# Antibody Fv mutations against a Bacteroidota DUF6984 domain-containing protein

Target sequence: MQREIKQKEKDLIAYLLEQLPTNSNQYRIPLQVTELQDGGMGSIRLTDKGRHHKDLIQMQYVDVDGQMVIITLTESHAGELFELDIWKVDFSALKQYPTVEELKPLS

Starting Fv, numbered sequentially along each chain: VH: QVQLQQPGAELVKPGASVKMSCKASGYDFTTFGMTWVKQRPGQGLEWIGDIFPLFDFVNYNEKFKSKATLTVDTSSSTAYMQLRSLTSEDSAVYYCARNGIYSYSEYGILSYWGQGTSVTVSS VL: DIVLTQSPVSLAVSLGQRATISCRASESIDDQFGAFLYWYQQKPGQAPKLLIYRASNLASGIPARFSGSGSRTDFTLTIHPVEADDVATYYCQQFRYGLTTFGGGTKLEIK

Modelled complex:
Amino acid sequence: MQREIKQKEKDLIAYLLEQLPTNSNQYRIPLQVTELQDGGMGSIRLTDKGRHHKDLIQMQYVDVDGQMVIITLTESHAGELFELDIWKVDFSALKQYPTVEELKPLS
Amino acid sequence: QVQLQQPGAELVKPGASVKMSCKASGYDFTTFGMTWVKQRPGQGLEWIGDIFPLFDFVNYNEKFKSKATLTVDTSSSTAYMQLRSLTSEDSAVYYCARNGIYSYSEYGILSYWGQGTSVTVSS
Amino acid sequence: DIVLTQSPVSLAVSLGQRATISCRASESIDDQFGAFLYWYQQKPGQAPKLLIYRASNLASGIPARFSGSGSRTDFTLTIHPVEADDVATYYCQQFRYGLTTFGGGTKLEIK
Repeated sequence: MQREIKQKEKDLIAYLLEQLPTNSNQYRIPLQVTELQDGGMGSIRLTDKGRHHKDLIQMQYVDVDGQMVIITLTESHAGELFELDIWKVDFSALKQYPTVEELKPLS
Repeated sequence: QVQLQQPGAELVKPGASVKMSCKASGYDFTTFGMTWVKQRPGQGLEWIGDIFPLFDFVNYNEKFKSKATLTVDTSSSTAYMQLRSLTSEDSAVYYCARNGIYSYSEYGILSYWGQGTSVTVSS
Repeated sequence: DIVLTQSPVSLAVSLGQRATISCRASESIDDQFGAFLYWYQQKPGQAPKLLIYRASNLASGIPARFSGSGSRTDFTLTIHPVEADDVATYYCQQFRYGLTTFGGGTKLEIK
């Protein structure tokens, strides 16, 4: 079911777009999103259309329980934002949603 | 051309250990995970575990946690699996397969497979 | 663990006809946008080869005569028209919540 995007989600996506090497202005952050049934890791789908095409940017975050979390912003074949993918590497639920200050490059 | 190269066969004695390799080429080894799968003669496929080269993390099937150890050597683009305390039940073909990229949405897609290593445990 | 039950265990199909292979999951493997279900082909003496990912997406290089469908717990691999090259065992796979399981396999033969 679609819901209104949360401010923390919007802030995170906006930050990730700012880190792109080019053309971040072409993407629109949607007002409505869908929570994915990923076991409480907090992934959201940013469009109800299309399929995953490519990853735009990935960053890492360490949750309060010490587990690494990989955050990926993706694009559909139509060039729209597709998913904000949050993968906690032990597959447990996210304990605390990241702030932009807590993100580090993936390498 | 993505390739995963495995040795063809290993003959080992009960109680011993064996370490087999999966040498990757044709892609950036560190951008994908590696999955190991067991197939006994005439049987189906059984998941052993997943390893991601950039992380100190291995996602094991609980059934195999005490049997298998997954490691990587990024300098040689090679994944390894060691099986310990071998019994006749360990006689199987063992495949490596490239797992998805570092994201949940790509996890579990086994797009490229090695040819398999046939392990035979006999006295 | 999510159990995948494939049926039939084997089938024989005439060249040019339709083969239908079923995979049933013991619980739903969907999110709201599709299923974490994958199909593989394994020819005798060879490694498995990815055919279908996310229930219905054709993998790169796979002919359009292979198709996948289904949702929640019930999934189907369809081969139409069947060719001689399709003699193989077909496996379904799921991935949810960190766990991977495979179905028991379905052997396809030519009548």

All structures and effects on binding described here came from computation, not from experiment.

## Round 1: heavy-chain Tyr107→Glu + light-chain Phe33→His

This pair was predicted to bind far more weakly than the starting Fv, which remained the working design. Heavy-chain Tyr107 had rested against the target's Trp87 and Phe91, and light-chain Phe33 against its Thr34, Leu36 and Arg45. The variant could not be placed reliably on the target. Making both side chains more polar probably sacrificed useful hydrophobic packing.

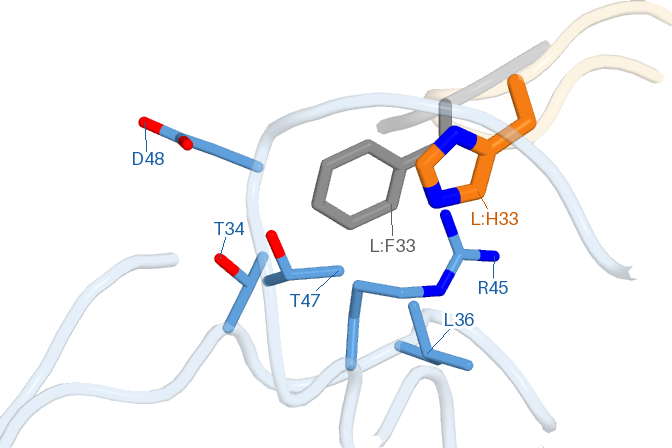
Light-chain Phe33→His, with the old side chain gray, the new one orange, and target Thr34, Leu36 and Arg45 among the blue residues. Here and below, any dashes link polar atoms that lie close in one sampled model; the discussion ignores those that don't recur across predictions.

## Round 2: heavy-chain Ser105→Lys + Glu106→Tyr

The mutations were expected to reduce affinity sharply and were dropped. In CDR-H3, Ser105 had hydrogen-bonded to target Asp85 through both side chain and backbone. Lysine exchanged those bonds for a salt bridge to target Glu83, but brought its positive charge near Arg45, where repulsion may have offset the gain. Tyr106 still lay against target His52 without the glutamate's hydrogen bond.

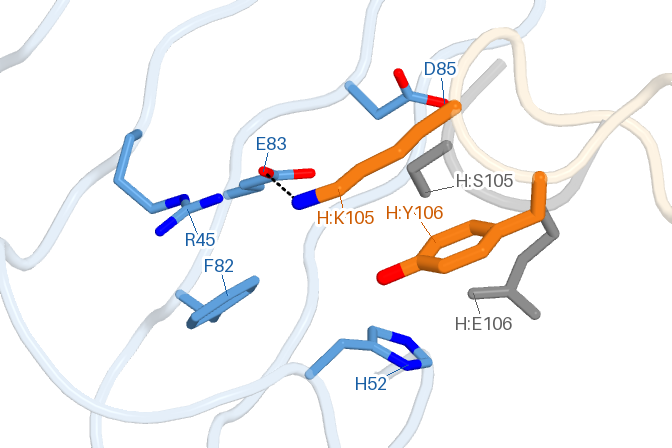
Heavy-chain Ser105→Lys + Glu106→Tyr with target Arg45, His52, Glu83 and Asp85.

## Round 3: heavy-chain Ile101→Pro + light-chain Tyr97→Asn

This variant was predicted to bind better and became the working design. Heavy-chain Ile101 had only grazed target Asp55, and proline made no lasting contact. Light-chain Tyr97 had covered target Asp38 and Gly39, whereas asparagine merely brushed Gly39 and Phe91.

Since both positions lost contact, the benefit may have been indirect, perhaps from proline stiffening CDR-H3 or asparagine leaving room to settle. Heavy-chain Phe52 now reached target Val89 and Phe91, and heavy-chain Tyr104 traded target Met41 for Leu36.

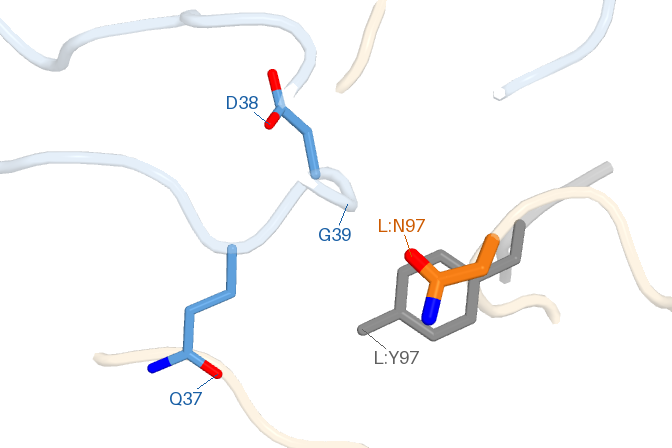
Light-chain Tyr97→Asn with target Gln37, Asp38 and Gly39.

## Round 4: heavy-chain Ser105→Tyr + Glu106→Phe

Predicted binding was worse, so the pair was set aside. In the working design, Ser105 hydrogen-bonded to target Glu83 and Glu106 hardly met His52. Both new rings leaned on His52, and the Tyr105 backbone bonded to target Asp85. However, the Glu83 bond disappeared, as did the packing of heavy-chain Phe52 on target Phe91 and light-chain Gln32 on target Thr34. These losses may have outweighed the added packing.

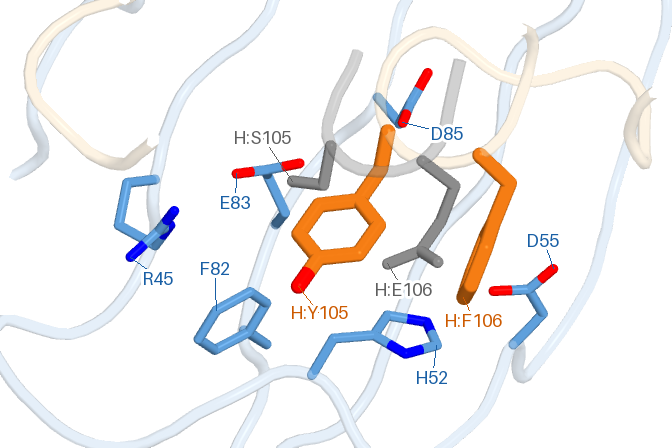
Heavy-chain Ser105→Tyr + Glu106→Phe with target His52, Phe82, Glu83 and Asp85.

## Round 5: heavy-chain Tyr104→His + light-chain Arg96→Lys

Together these were expected to reduce affinity, and neither was kept. Heavy-chain Tyr104 had packed against target Leu36 and Asp38 while its backbone bonded to Asp85. The pose shifted, and histidine sat against target Asp85, Trp87 and Phe91, hydrogen-bonding to Asp85. Light-chain Lys96 lost the arginine's bond to the target Gln37 backbone. Both mutations thus loosened the hold on the target's Leu36–Asp38 loop, a plausible cause.

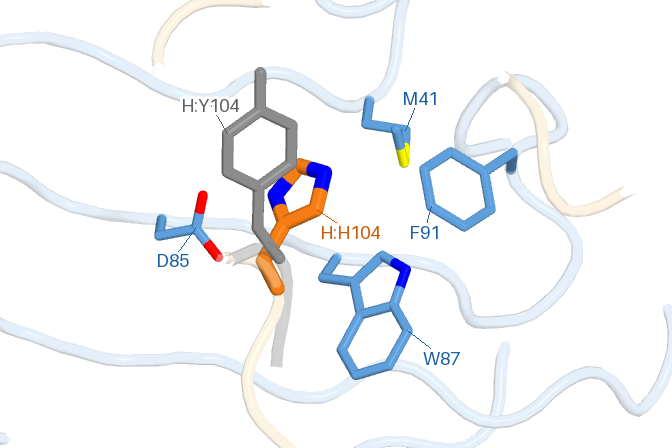
Heavy-chain Tyr104→His with target Met41, Asp85, Trp87 and Phe91, the old binder overlaid on the new pose.

## Round 6: heavy-chain Tyr104→Asp + light-chain Phe95→Gly

The variant was predicted to bind far worse and was discarded. It had no dependable pose, so its contacts could not be read. Aspartate would replace the heavy-chain ring with a negative charge near target Asp38 and Asp85, while glycine removed the light-chain ring that had met target Phe91. Repulsion and lost packing could both have contributed.

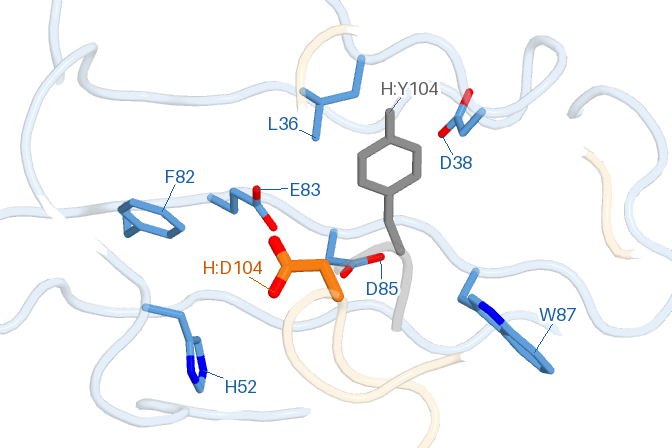
Heavy-chain Tyr104→Asp, overlaid on the earlier design's pose, with target Leu36, Asp38, Glu83 and Asp85.

## Round 7: heavy-chain Tyr104→Arg + light-chain Asp31→Glu

Weaker binding was predicted, leaving the working design unchanged. Heavy-chain Arg104 kept the backbone bond to target Asp85, lay along Asp38, Met41 and Trp87, hydrogen-bonded to Ser43 and formed a salt bridge with Glu83. Light-chain residue 31 stayed marginal, near target Gln37.

However, arginine left target Leu36, heavy-chain Ser105 lost its bond to Glu83, and heavy-chain Phe52 came away from Val89 and Phe91. The new polar contacts apparently did not repay those losses.

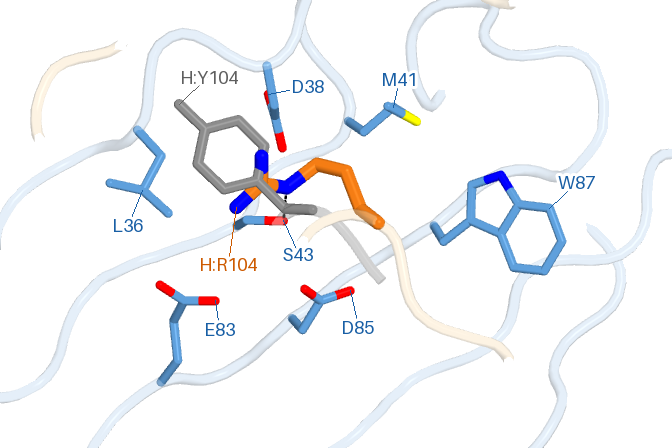
Heavy-chain Tyr104→Arg with target Leu36, Asp38, Ser43, Glu83 and Asp85.

## Round 8: heavy-chain Phe55→Glu + Ser103→Ala

A large drop in affinity was expected, and the mutations were not retained. In CDR-H2, Phe55 had covered the target's Met68, Ile70 and Val89, but glutamate reached only Met68. Residue 103 had only faint contact with target Asp85 and Trp87 either way. Putting a charge on a hydrophobic patch was the likelier cause, although it was not tested alone.

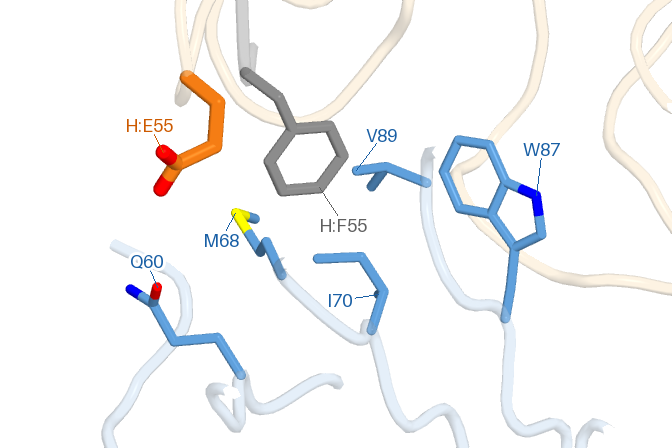
Heavy-chain Phe55→Glu with target Met68, Ile70, Trp87 and Val89.

## Round 9: light-chain Asp30→Thr + Phe33→Arg

This CDR-L1 pair was predicted to bind more weakly and was dropped. Thr30 lost the aspartate's slight contact with target Gln37. Arg33 kept the phenylalanine's packing on target Leu36, gave up Thr34 and Arg45, and gained a hydrogen bond to Ser43 and salt bridges to Glu83 and Asp85. Heavy-chain Phe52 and Phe55 lost target Phe91 and Val89, respectively. As in round 7, reaching the acidic residues seemed to cost packing elsewhere.

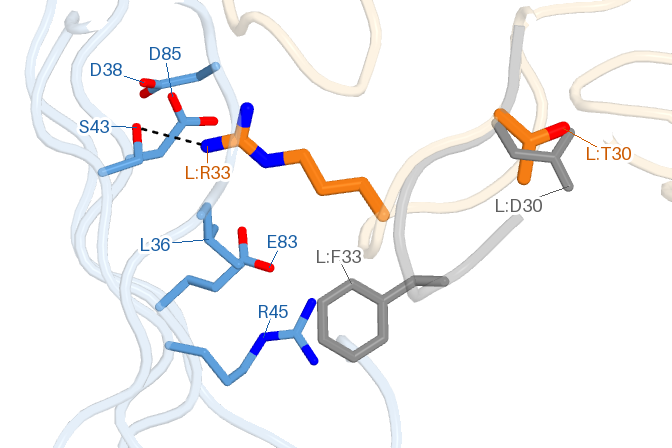
Light-chain Asp30→Thr + Phe33→Arg with target Leu36, Ser43, Arg45, Glu83 and Asp85, the old binder overlaid on the new pose.

## Round 10: heavy-chain Ser103→Thr + Glu106→Phe

These mutations were expected to enhance affinity and joined the working design. Ser103 had only skimmed the target, whereas threonine, with its extra methyl group, packed against Thr72 and Asp85. Phe106 turned a glancing contact with target His52 into firm packing. Heavy-chain Tyr104 also regained target Met41 and bonded to the Gln37 backbone.

Filling loosely occupied sites probably helped. Phe106 had also appeared in round 4, so its value could not be judged apart from its partner mutation.

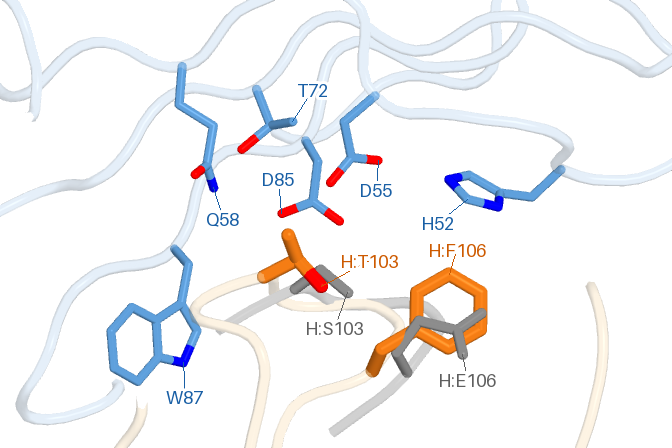
Heavy-chain Ser103→Thr + Glu106→Phe with target His52, Thr72 and Asp85.

## Round 11: heavy-chain Phe57→Ile + Tyr104→Trp

The pair was predicted to bind much more weakly and was rejected. Phe57 had rested on target Val89 and Asp90, while isoleucine scarcely reached Val89. Trp104 kept target Asp38, Met41 and the backbone bond to Asp85, and added Trp87, but lost Leu36 and the bond to the Gln37 backbone. Light-chain Arg96 also lost its bond to that backbone, suggesting that the bulkier ring disturbed the fit against this loop.

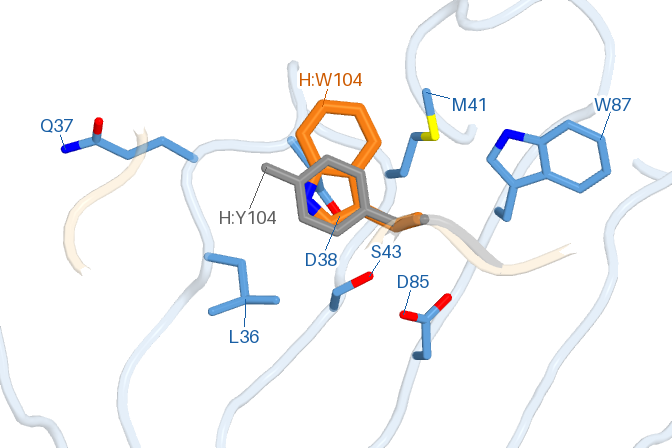
Heavy-chain Tyr104→Trp with target Leu36, Gln37, Asp38, Met41 and Trp87.

## Round 12: heavy-chain Tyr104→Trp + light-chain Phe95→Leu

Affinity was expected to fall steeply, so the working design stood. Heavy-chain Trp104 reached target Trp87 and Phe91 but again gave up Leu36 and the Gln37 bond. Light-chain Leu95 did not maintain the phenylalanine's contact with target Phe91, perhaps for lack of reach. Light-chain Gln32 also lost its packing on target Leu36 and its bond to the Gln37 backbone.

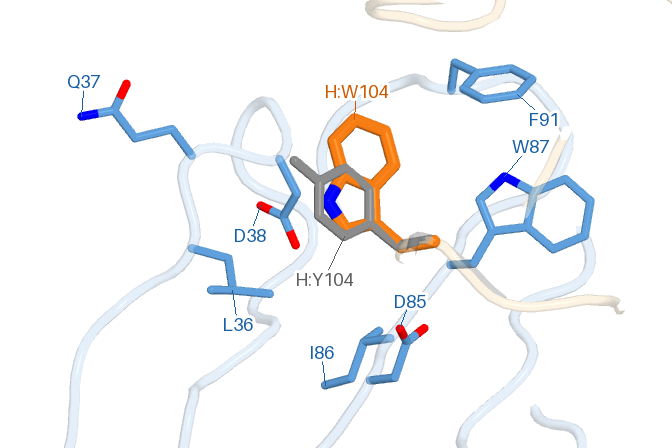
Heavy-chain Tyr104→Trp with target Leu36, Gln37, Asp38, Trp87 and Phe91.

## Round 13: heavy-chain Phe55→Trp + Tyr104→Trp

The double tryptophan variant was predicted to bind far worse and was not kept. Trp55 covered the same target residues as phenylalanine: Met68, Ile70 and Val89. Trp104 retained the tyrosine's packing, including Leu36, but not its bond to the target Gln37 backbone. Light-chain Gln32 also let go of Gln37.

Every Trp104 variant lost hydrogen bonding to Gln37, which pointed to that mutation as a shared liability, though each carried a second change.

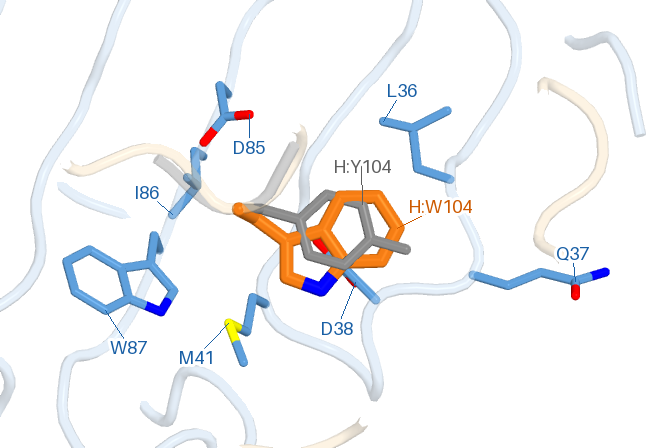
Heavy-chain Tyr104→Trp with target Leu36, Gln37, Asp38 and Met41.

## Round 14: heavy-chain Leu54→Phe + Thr103→Pro

These mutations were expected to reduce affinity greatly and were discarded. Phe54 kept the leucine's contact with target Leu106 and added Ser107, while Pro103 met Thr72 and Asp85 as threonine had. Those contacts did not explain the drop. Proline may have distorted CDR-H3, since neighboring heavy-chain Tyr102 and Tyr104 lost target Ile70 and Leu36, respectively.

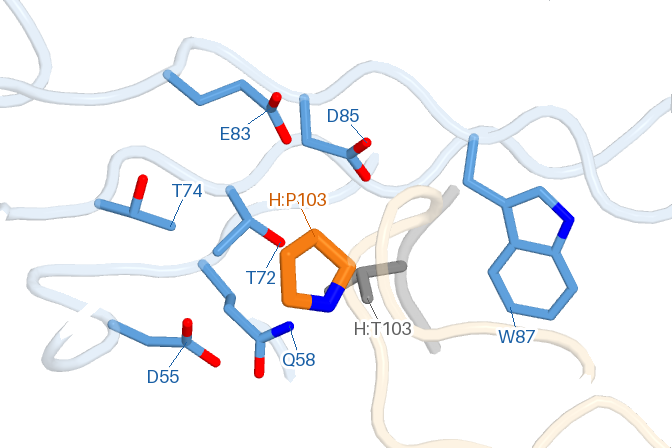
Heavy-chain Thr103→Pro with target Thr72, Asp85 and Trp87.

## Round 15: heavy-chain Ser105→Tyr + light-chain Gly34→Asp

This variant was predicted to bind more tightly and became the working design. Heavy-chain Tyr105 gave up the serine's side-chain bonds to target Glu83 and Asp85, kept the backbone bond to Asp85, and packed against His52 and Phe82. Light-chain residue 34 had no steady target contact before or after, but nearby Asp31 gained a backbone-to-backbone bond with target Gln37, and Gln32 regained target Thr34. Heavy-chain Thr103 lost target Thr72.

Tyr105 and Phe106 had fared worse together in round 4. Heavy-chain Thr103 and light-chain Asp34 were the only differences here, so one or both presumably made the combination work.

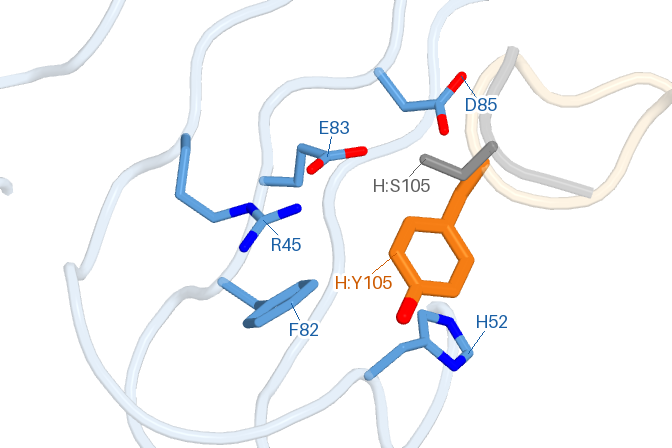
Heavy-chain Ser105→Tyr with target His52, Phe82, Glu83 and Asp85.

## The resulting design

The round 15 design was the best overall, with a confidently modelled interface, and was predicted to bind far better than the start. It carried heavy-chain Ile101→Pro + Ser103→Thr + Ser105→Tyr + Glu106→Phe and light-chain Gly34→Asp + Tyr97→Asn.

Final sequence: VH: QVQLQQPGAELVKPGASVKMSCKASGYDFTTFGMTWVKQRPGQGLEWIGDIFPLFDFVNYNEKFKSKATLTVDTSSSTAYMQLRSLTSEDSAVYYCARNGPYTYYFYGILSYWGQGTSVTVSS VL: DIVLTQSPVSLAVSLGQRATISCRASESIDDQFDAFLYWYQQKPGQAPKLLIYRASNLASGIPARFSGSGSRTDFTLTIHPVEADDVATYYCQQFRNGLTTFGGGTKLEIK

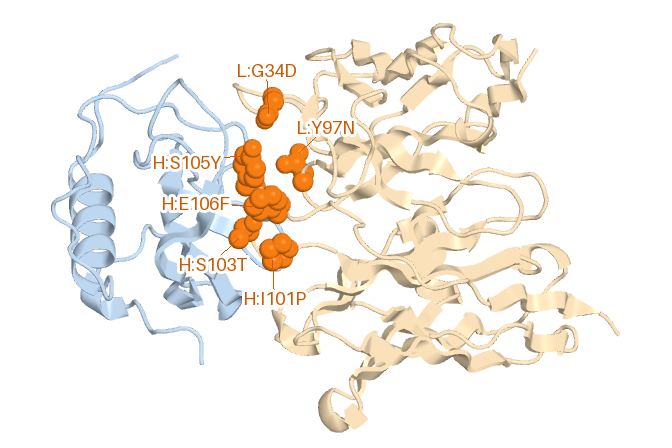
The final complex, with the target pale blue, the binder pale orange and side chains that differ from the start as orange spheres.

## What this target wants from a binder

The predictions favored aromatic packing supported by backbone hydrogen bonds, though paired mutations left each position's share uncertain. Heavy-chain Phe52, Phe55, Phe57, Tyr102 and Tyr107, with light-chain Phe95, covered the target's hydrophobic surface of Met68, Ile70, Trp87, Val89 and Phe91. Rings at heavy-chain 105 and 106 suited target His52 when accompanied by heavy-chain Thr103 and light-chain Asp34.

Heavy-chain 104 favored tyrosine over histidine, aspartate, arginine and tryptophan. It packed against target Leu36 and Asp38 and, like residue 105, bonded through its backbone to Asp85. Light-chain Asp31, Gln32, Phe33 and Arg96 held the target's Thr34–Gln37 stretch, with phenylalanine and arginine preferred at the last two positions.

The predictions argued against shrinking the interface rings or replacing them with charged side chains, against proline at heavy-chain 103, and against adding lysine or arginine to reach target Glu83 and Asp85. Every variant that gained such a salt bridge was predicted to bind worse.